# Antibody variants against flagellar protein FliL

The target, flagellar protein FliL: MRHATLPRLLAALLVCLLWPQAGHTQADAVVRGGTAVYPGLDVNIADGGRLARLHIAFEAQCVDAPSAQMAASPQTREAILLFLRDKTATELATVPGKRQFKQDLMAVMNKAMGGPRVVRLYFLQLVVL

The starting Fv, numbered sequentially along each chain: VH: EVQLVQSGAEVKKPGSSVKVSCKASGYDFEYSLMHWVRQAPGQGLEWIGEIVARSGQTNYNQKFKDRATLTVDKSTSTAYMELSSLRSEDTAVYYCARLYPEDGDGPGTDIWGQGTLVTVSS VL: DIQMTQSPSSVSASVGDRVTITCKASQGIDLDLAWYQQKPGKSPKLLIYAASKLQSGVPSRFSDSGSGTDFTLTISSLQPEDFATYFCQQDYYSRITFGGGTKVEIK

Here is the predicted structure of the unmutated complex.
Amino acid sequence: MRHATLPRLLAALLVCLLWPQAGHTQADAVVRGGTAVYPGLDVNIADGGRLARLHIAFEAQCVDAPSAQMAASPQTREAILLFLRDKTATELATVPGKRQFKQDLMAVMNKAMGGPRVVRLYFLQLVVL
Amino acid sequence: EVQLVQSGAEVKKPGSSVKVSCKASGYDFEYSLMHWVRQAPGQGLEWIGEIVARSGQTNYNQKFKDRATLTVDKSTSTAYMELSSLRSEDTAVYYCARLYPEDGDGPGTDIWGQGTLVTVSS
Amino acid sequence: DIQMTQSPSSVSASVGDRVTITCKASQGIDLDLAWYQQKPGKSPKLLIYAASKLQSGVPSRFSDSGSGTDFTLTISSLQPEDFATYFCQQDYYSRITFGGGTKVEIK
């Protein structure tokens, strides 16, 4: 059984030890009217036995403002990040691969949101480094 | 059966306005994006803008931003395009279109209205 | 906004000819290039959306290629029903733009 009396000094020390995590590269999504804006997501992906970095920035045009809030939610963001981490540099190296990626990302978001609430994605950046 | 049926041809004088209607049927209009495109006689296609049917949120080609107004009537599943301060160069066929089908197979088949000829002459 | 420069503006060709149409973007558009066919008096029709994915009912003689700023549509063996005007379309960023069109005419 977990102790309900975890000392506040230990909790404060854990918070202090976790404080330097401010260097996180995952920017929060911003909602503007009926659009969810993802200004930057970065993940490591496979590149033939090496790692590459996938960087995307995009806007999700939704059917309404409540849907844009759902598209920007932590739950939807986590589904996006899981999808991104499953990609490879090889599949994103071609125009057909990038087009399929856009379609698949939209589908992942709509599945996470429980319906077809994203009507269009606009990519600002889609870069493999 | 998915259909987009547009209002009939119009003849307008310079400086006036025109409002073209586009009635949608056979799909879930509120979960869709409607585009408007025009084509001057013997010329190419020119995108005017788009509207999200459920919210009425619009995005315009900058060329038309000050003169075009896109609206919807959700109760009748009808989209409208109004163009004001008409000039002779606005003579064109105006189309409504669903360019990005939402059926889950990706872009399967685009759907276009039959077109509405707007003639601007003095 | 991204400008789409399409060439040639017209081509005269015979049945069985190979026809190549090019579309050049003013900046990189690795995503969302589509090709449309329009016959006189008719609305445009989508031919190709994803680079290797023909729309239902589109003959295999139509193909596209390209990346970055330079894209081509190829008709490998022109048929009588292929005499039409062809447009490219991009949807990178929030604005759709079309190429100026290429009219394929019988010689």

All structures and outcomes here were computed predictions, untested by experiment.

## Trial 1: leucine in place of heavy-chain Gln57

In CDR-H2, Gln57 hydrogen-bonded to target Thr35 and the backbone of target Gly34. Binding-wise, the leucine variant was predicted to be severely impaired. No reliable pose emerged, perhaps because a hydrocarbon side chain cannot supply those bonds. The starting Fv remained the working design.

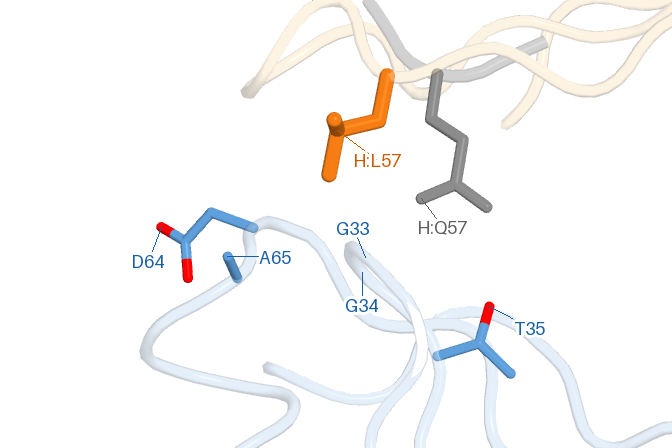
Leucine (orange) in place of heavy-chain Gln57 (gray), with target Gly34 and Thr35 (blue). Here and below, any dashes link polar atoms that lie close in one sampled model; the text counts only contacts that most of the models share.

## Trial 2: threonine in place of heavy-chain Gln57, glutamate in place of light-chain Leu31

Gln57 was swapped together with CDR-L1's Leu31, which lay against target Lys98, Phe123 and Leu126. With both swaps, the modelled binder gripped far worse than the working design. It could not be placed confidently. Threonine may have been too short, or glutamate too polar, but their effects were inseparable.

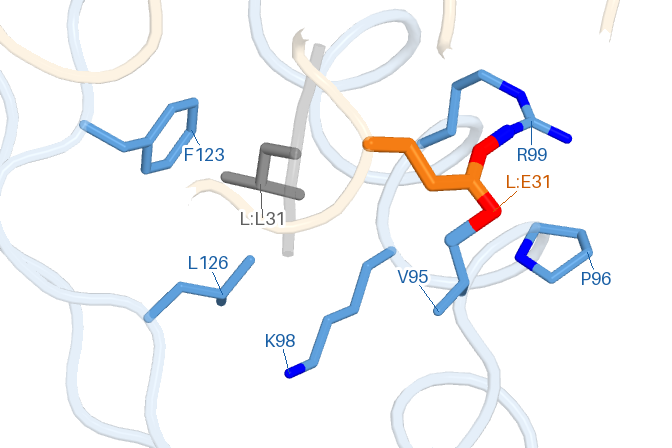
Glutamate in place of light-chain Leu31, with target Lys98, Phe123 and Leu126.

## Trial 3: serine in place of heavy-chain Glu50, histidine in place of heavy-chain Gln57

Glu50, in CDR-H2 like Gln57, formed a salt bridge with target Arg120 and hydrogen bonds with target Gln61 and Tyr122. Predicted binding showed a large loss relative to the working design. There was no trustworthy pose to inspect, and either swap could have broken needed polar contacts.

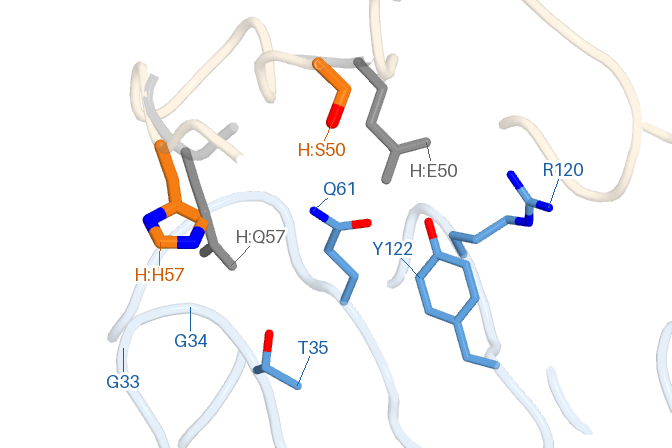
Serine and histidine in place of heavy-chain Glu50 and Gln57, with target Gly34, Thr35, Gln61, Arg120 and Tyr122.

## Trial 4: glycine in place of heavy-chain Asp105

Asp105 sat in CDR-H3 without a lasting target contact. In predicted binding, the glycine variant was improved, and it became the working design. Gly105 only grazed target Met106 and Arg120, but heavy-chain Leu99 took over from heavy-chain Leu33 and Tyr100 against that arginine, and light-chain Asp30 paired with target Lys102. Removing a charge or freeing the backbone may have let the loop settle.

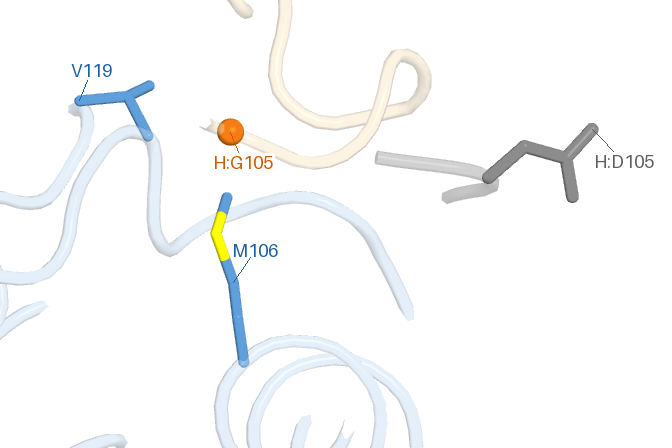
Glycine in place of heavy-chain Asp105, with target Met106 and Val119 and the old binder overlaid on the new pose.

## Trial 5: lysine in place of light-chain Tyr93

Tyr93, in CDR-L3, hydrogen-bonded to target Glu59 and rested against it and target Tyr122 and Leu124. With lysine, the binder was predicted to grip better, and the swap was kept. Lys93 retained the Leu124 contact, while light-chain Asp91 and Ser94 gained contacts with target Arg120. Lysine plausibly offered both a hydrocarbon stem for packing and a positive charge near Glu59.

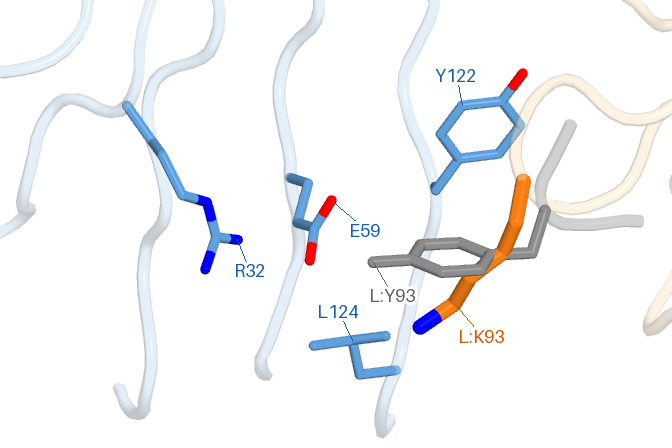
Lysine in place of light-chain Tyr93, with target Glu59, Tyr122 and Leu124.

## Trial 6: serine in place of light-chain Leu31

Leu31 now leaned on target Val95 and Arg99. The computed result for serine was a loss of binding relative to the working design. Ser31 touched target Val95 and Lys98, and two salt bridges formed elsewhere, but hydrogen bonds from CDR-L3 were lost. A small polar residue probably covered this helical surface less well.

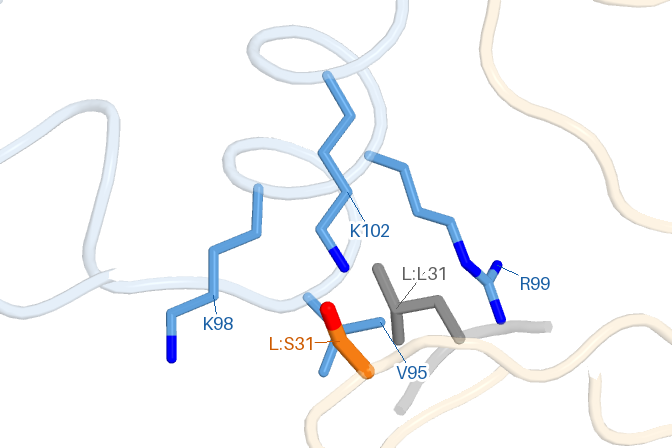
Serine in place of light-chain Leu31, with target Val95, Lys98 and Arg99.

## Trial 7: glycine in place of light-chain Asp32

Asp32, in CDR-L1, merely brushed target Tyr122. The glycine variant was badly impaired in modelled binding. The pose shifted, Gly32 skimmed target Val95, and light-chain Asp30 lost its salt bridge to target Lys102. Aspartate's own contact hardly explained this, though it may have helped shape the loop.

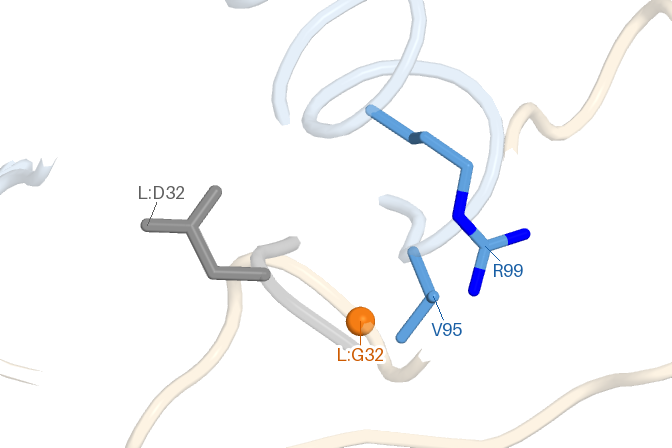
Glycine in place of light-chain Asp32, with target Val95 and Arg99 and the old binder overlaid on the new pose.

## Trial 8: leucine in place of light-chain Asp91

From CDR-L3, Asp91 made a salt bridge with target Arg120 and a hydrogen bond with target Tyr122. With leucine, the binder was expected to grip worse. Leu91 scarcely reached Tyr122, and light-chain Ser94 lost its bond to Arg120, suggesting that the carboxylate had organized a small polar network.

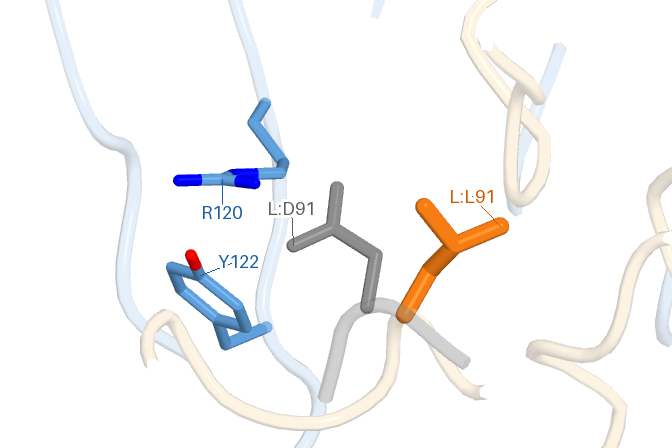
Leucine in place of light-chain Asp91, with target Arg120 and Tyr122.

## Trial 9: tyrosine in place of heavy-chain Leu99, glycine in place of light-chain Ser52

Leu99 in CDR-H3 pressed against target Arg120, while Ser52 in CDR-L2 grazed target Arg99. Predicted binding showed a gain over the working design, and both swaps were carried forward. Each new residue kept its predecessor's contact. Heavy-chain Tyr31 added packing against target Val119 and hydrogen bonds to target Asn110 and the Val118 backbone. Better seating of CDR-H1 may have helped, though neither swap could be credited alone.

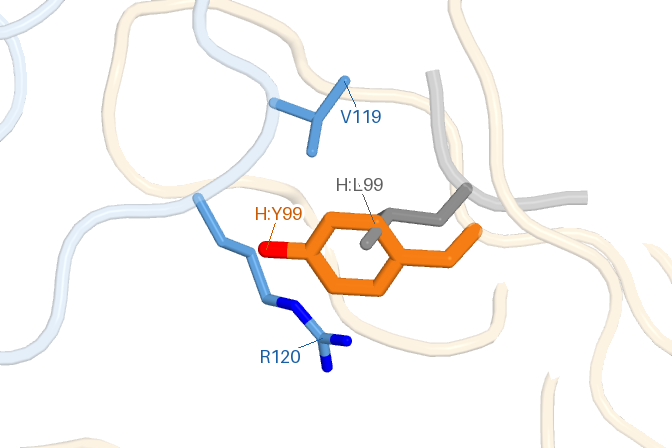
Tyrosine in place of heavy-chain Leu99, with target Val119 and Arg120.

## Trial 10: phenylalanine in place of heavy-chain Tyr99

This swap removed only the hydroxyl from the ring lying against target Arg120. Binding-wise, the variant was predicted to be impaired, so tyrosine stayed. Phe99 still met Arg120. The hydroxyl apparently mattered, but the contacts did not show why.

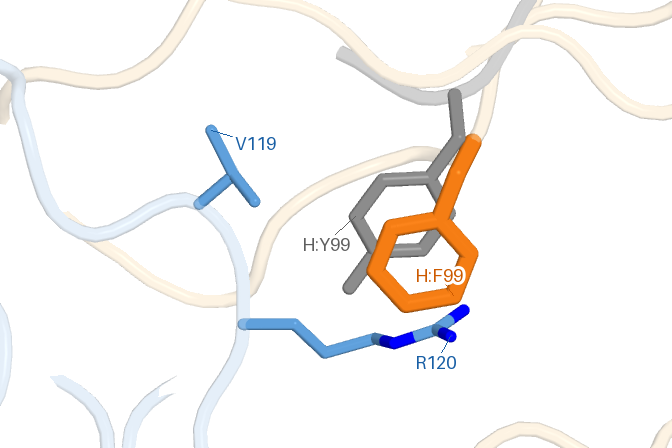
Phenylalanine in place of heavy-chain Tyr99, with target Val119 and Arg120.

## Trial 11: glycine in place of light-chain Ser94

In CDR-L3, Ser94 hydrogen-bonded to target Gln61 and Tyr122 through its side chain, and to Tyr122 through its backbone. With glycine, the modelled binder gripped about the same, and serine was retained. The backbone bond survived, suggesting that the hydroxyl added little overall.

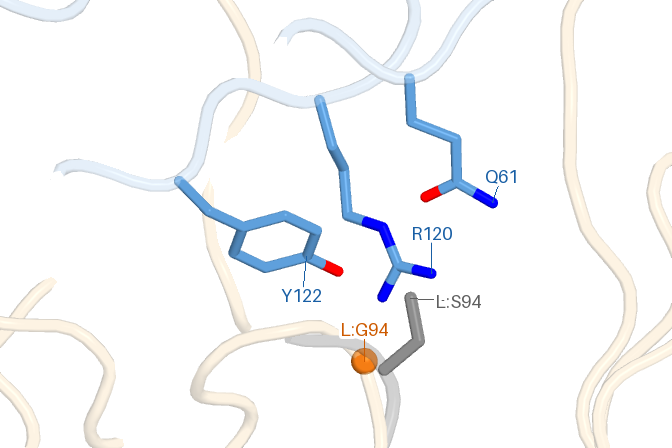
Glycine in place of light-chain Ser94, with target Gln61, Arg120 and Tyr122.

## Trial 12: valine in place of heavy-chain Pro107

Pro107, in CDR-H3, had no persistent partner on the target. The computed binding result for valine was rough parity with the working design, which kept proline. Valine found no partner either, and the loop seemed not to need proline's rigidity.

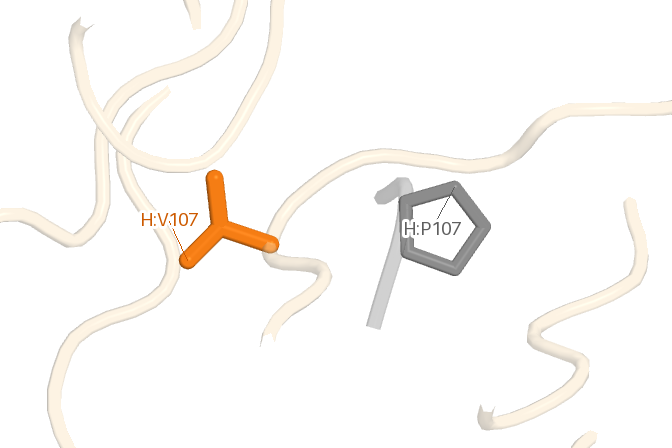
Valine in place of heavy-chain Pro107, with the old binder overlaid on the new pose and no target residue near enough to draw.

## Trial 13: serine in place of heavy-chain Val52, aspartate in place of heavy-chain Gly104

Val52 in CDR-H2 sat against target Val63, and Gly104 in CDR-H3 skimmed target Lys102, Gln103 and Met106. The double variant was impaired in predicted binding. Ser52 hydrogen-bonded to the Val63 backbone and Asp104 brushed Gln103. However, heavy-chain Ser55 lost its backbone pairing with Val63, and heavy-chain Glu50 its salt bridge to target Arg120. The new contacts apparently did not repay these losses, whichever swap caused them.

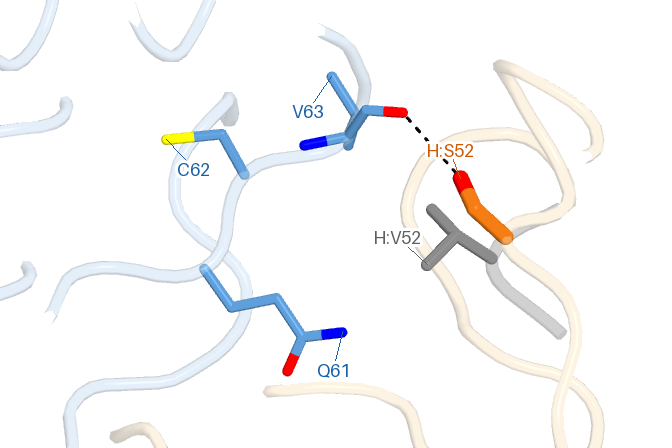
Serine in place of heavy-chain Val52, with target Gln61, Cys62 and Val63.

## Trial 14: glycine in place of heavy-chain Arg54, aspartate in place of light-chain Tyr92

Arg54 in CDR-H2 lay along target Val63 and paired with target Asp64, despite the nearby positive charge of target Arg117. Tyr92 in CDR-L3 hydrogen-bonded to the backbone of target Phe123. With both swaps, the binder was predicted to grip worse. Gly54 only grazed Val63, Asp92 only grazed target Tyr122, and neighbouring CDR-H2 contacts loosened. Lost reach at either site could have been responsible.

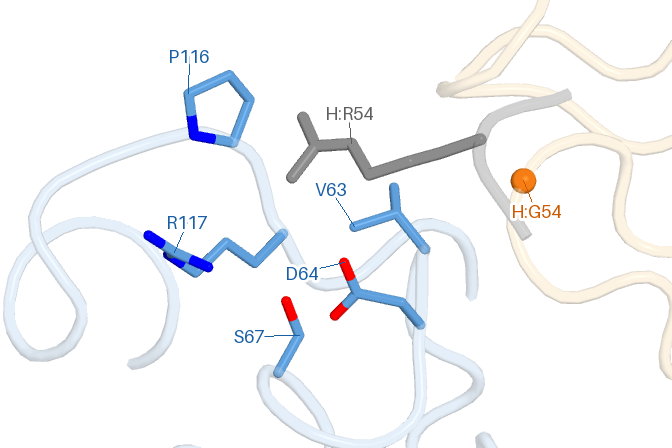
Glycine in place of heavy-chain Arg54, with target Val63, Asp64 and Arg117.

## Trial 15: serine in place of heavy-chain Gly105, aspartate in place of light-chain Leu31

Gly105 lightly touched target Gln103 and Met106, while Leu31 covered target Val95, Lys98 and Arg99. Modelled binding showed a large loss relative to the working design. Asp31 made a salt bridge with target Lys102, but Ser105 held no stable contact, and heavy-chain Tyr31 lost its gains from trial 9. Reduced nonpolar packing, a stiffer CDR-H3 or both may have been the cause.

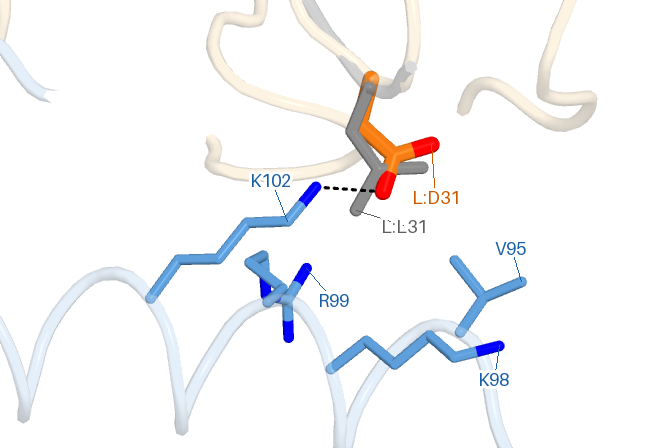
Aspartate in place of light-chain Leu31, with target Val95, Lys98, Arg99 and Lys102.

## The best design and what FliL favored

The design from trial 9 ranked highest, with predicted binding far better than the start's. It carried heavy-chain Tyr99 and Gly105 and light-chain Gly52 and Lys93.

Its sequence: VH: EVQLVQSGAEVKKPGSSVKVSCKASGYDFEYSLMHWVRQAPGQGLEWIGEIVARSGQTNYNQKFKDRATLTVDKSTSTAYMELSSLRSEDTAVYYCARYYPEDGGGPGTDIWGQGTLVTVSS VL: DIQMTQSPSSVSASVGDRVTITCKASQGIDLDLAWYQQKPGKSPKLLIYAAGKLQSGVPSRFSDSGSGTDFTLTISSLQPEDFATYFCQQDYKSRITFGGGTKVEIK

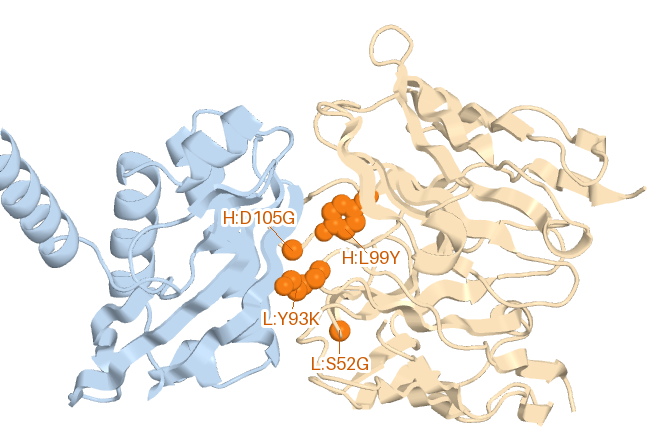
The whole final complex, with the target pale blue, the binder pale orange and side chains differing from the start as orange spheres.

Around target Arg120, the predictions favored acidic residues and a tyrosine: light-chain Asp91, heavy-chain Tyr99 and, less certainly, heavy-chain Glu50. They also favored heavy-chain Gln57's amide beside target Gly34, nonpolar light-chain Leu31 against the helix bearing target Val95, and positive light-chain Lys93, which paired with target Glu59 in the final model. Heavy-chain Tyr31 supplied a ring and hydrogen bonds near target Val118. Nonpolar heavy-chain Val52 and basic Arg54 appeared to suit target Val63 and Asp64, though neither was swapped alone.

The models preferred glycine to aspartate at heavy-chain position 105 and tolerated the swaps at light-chain Ser94 and heavy-chain Pro107. They argued against putting leucine at the polar anchors, making light-chain Leu31 polar, or reducing light-chain Asp32 to glycine, however little it seemed to touch.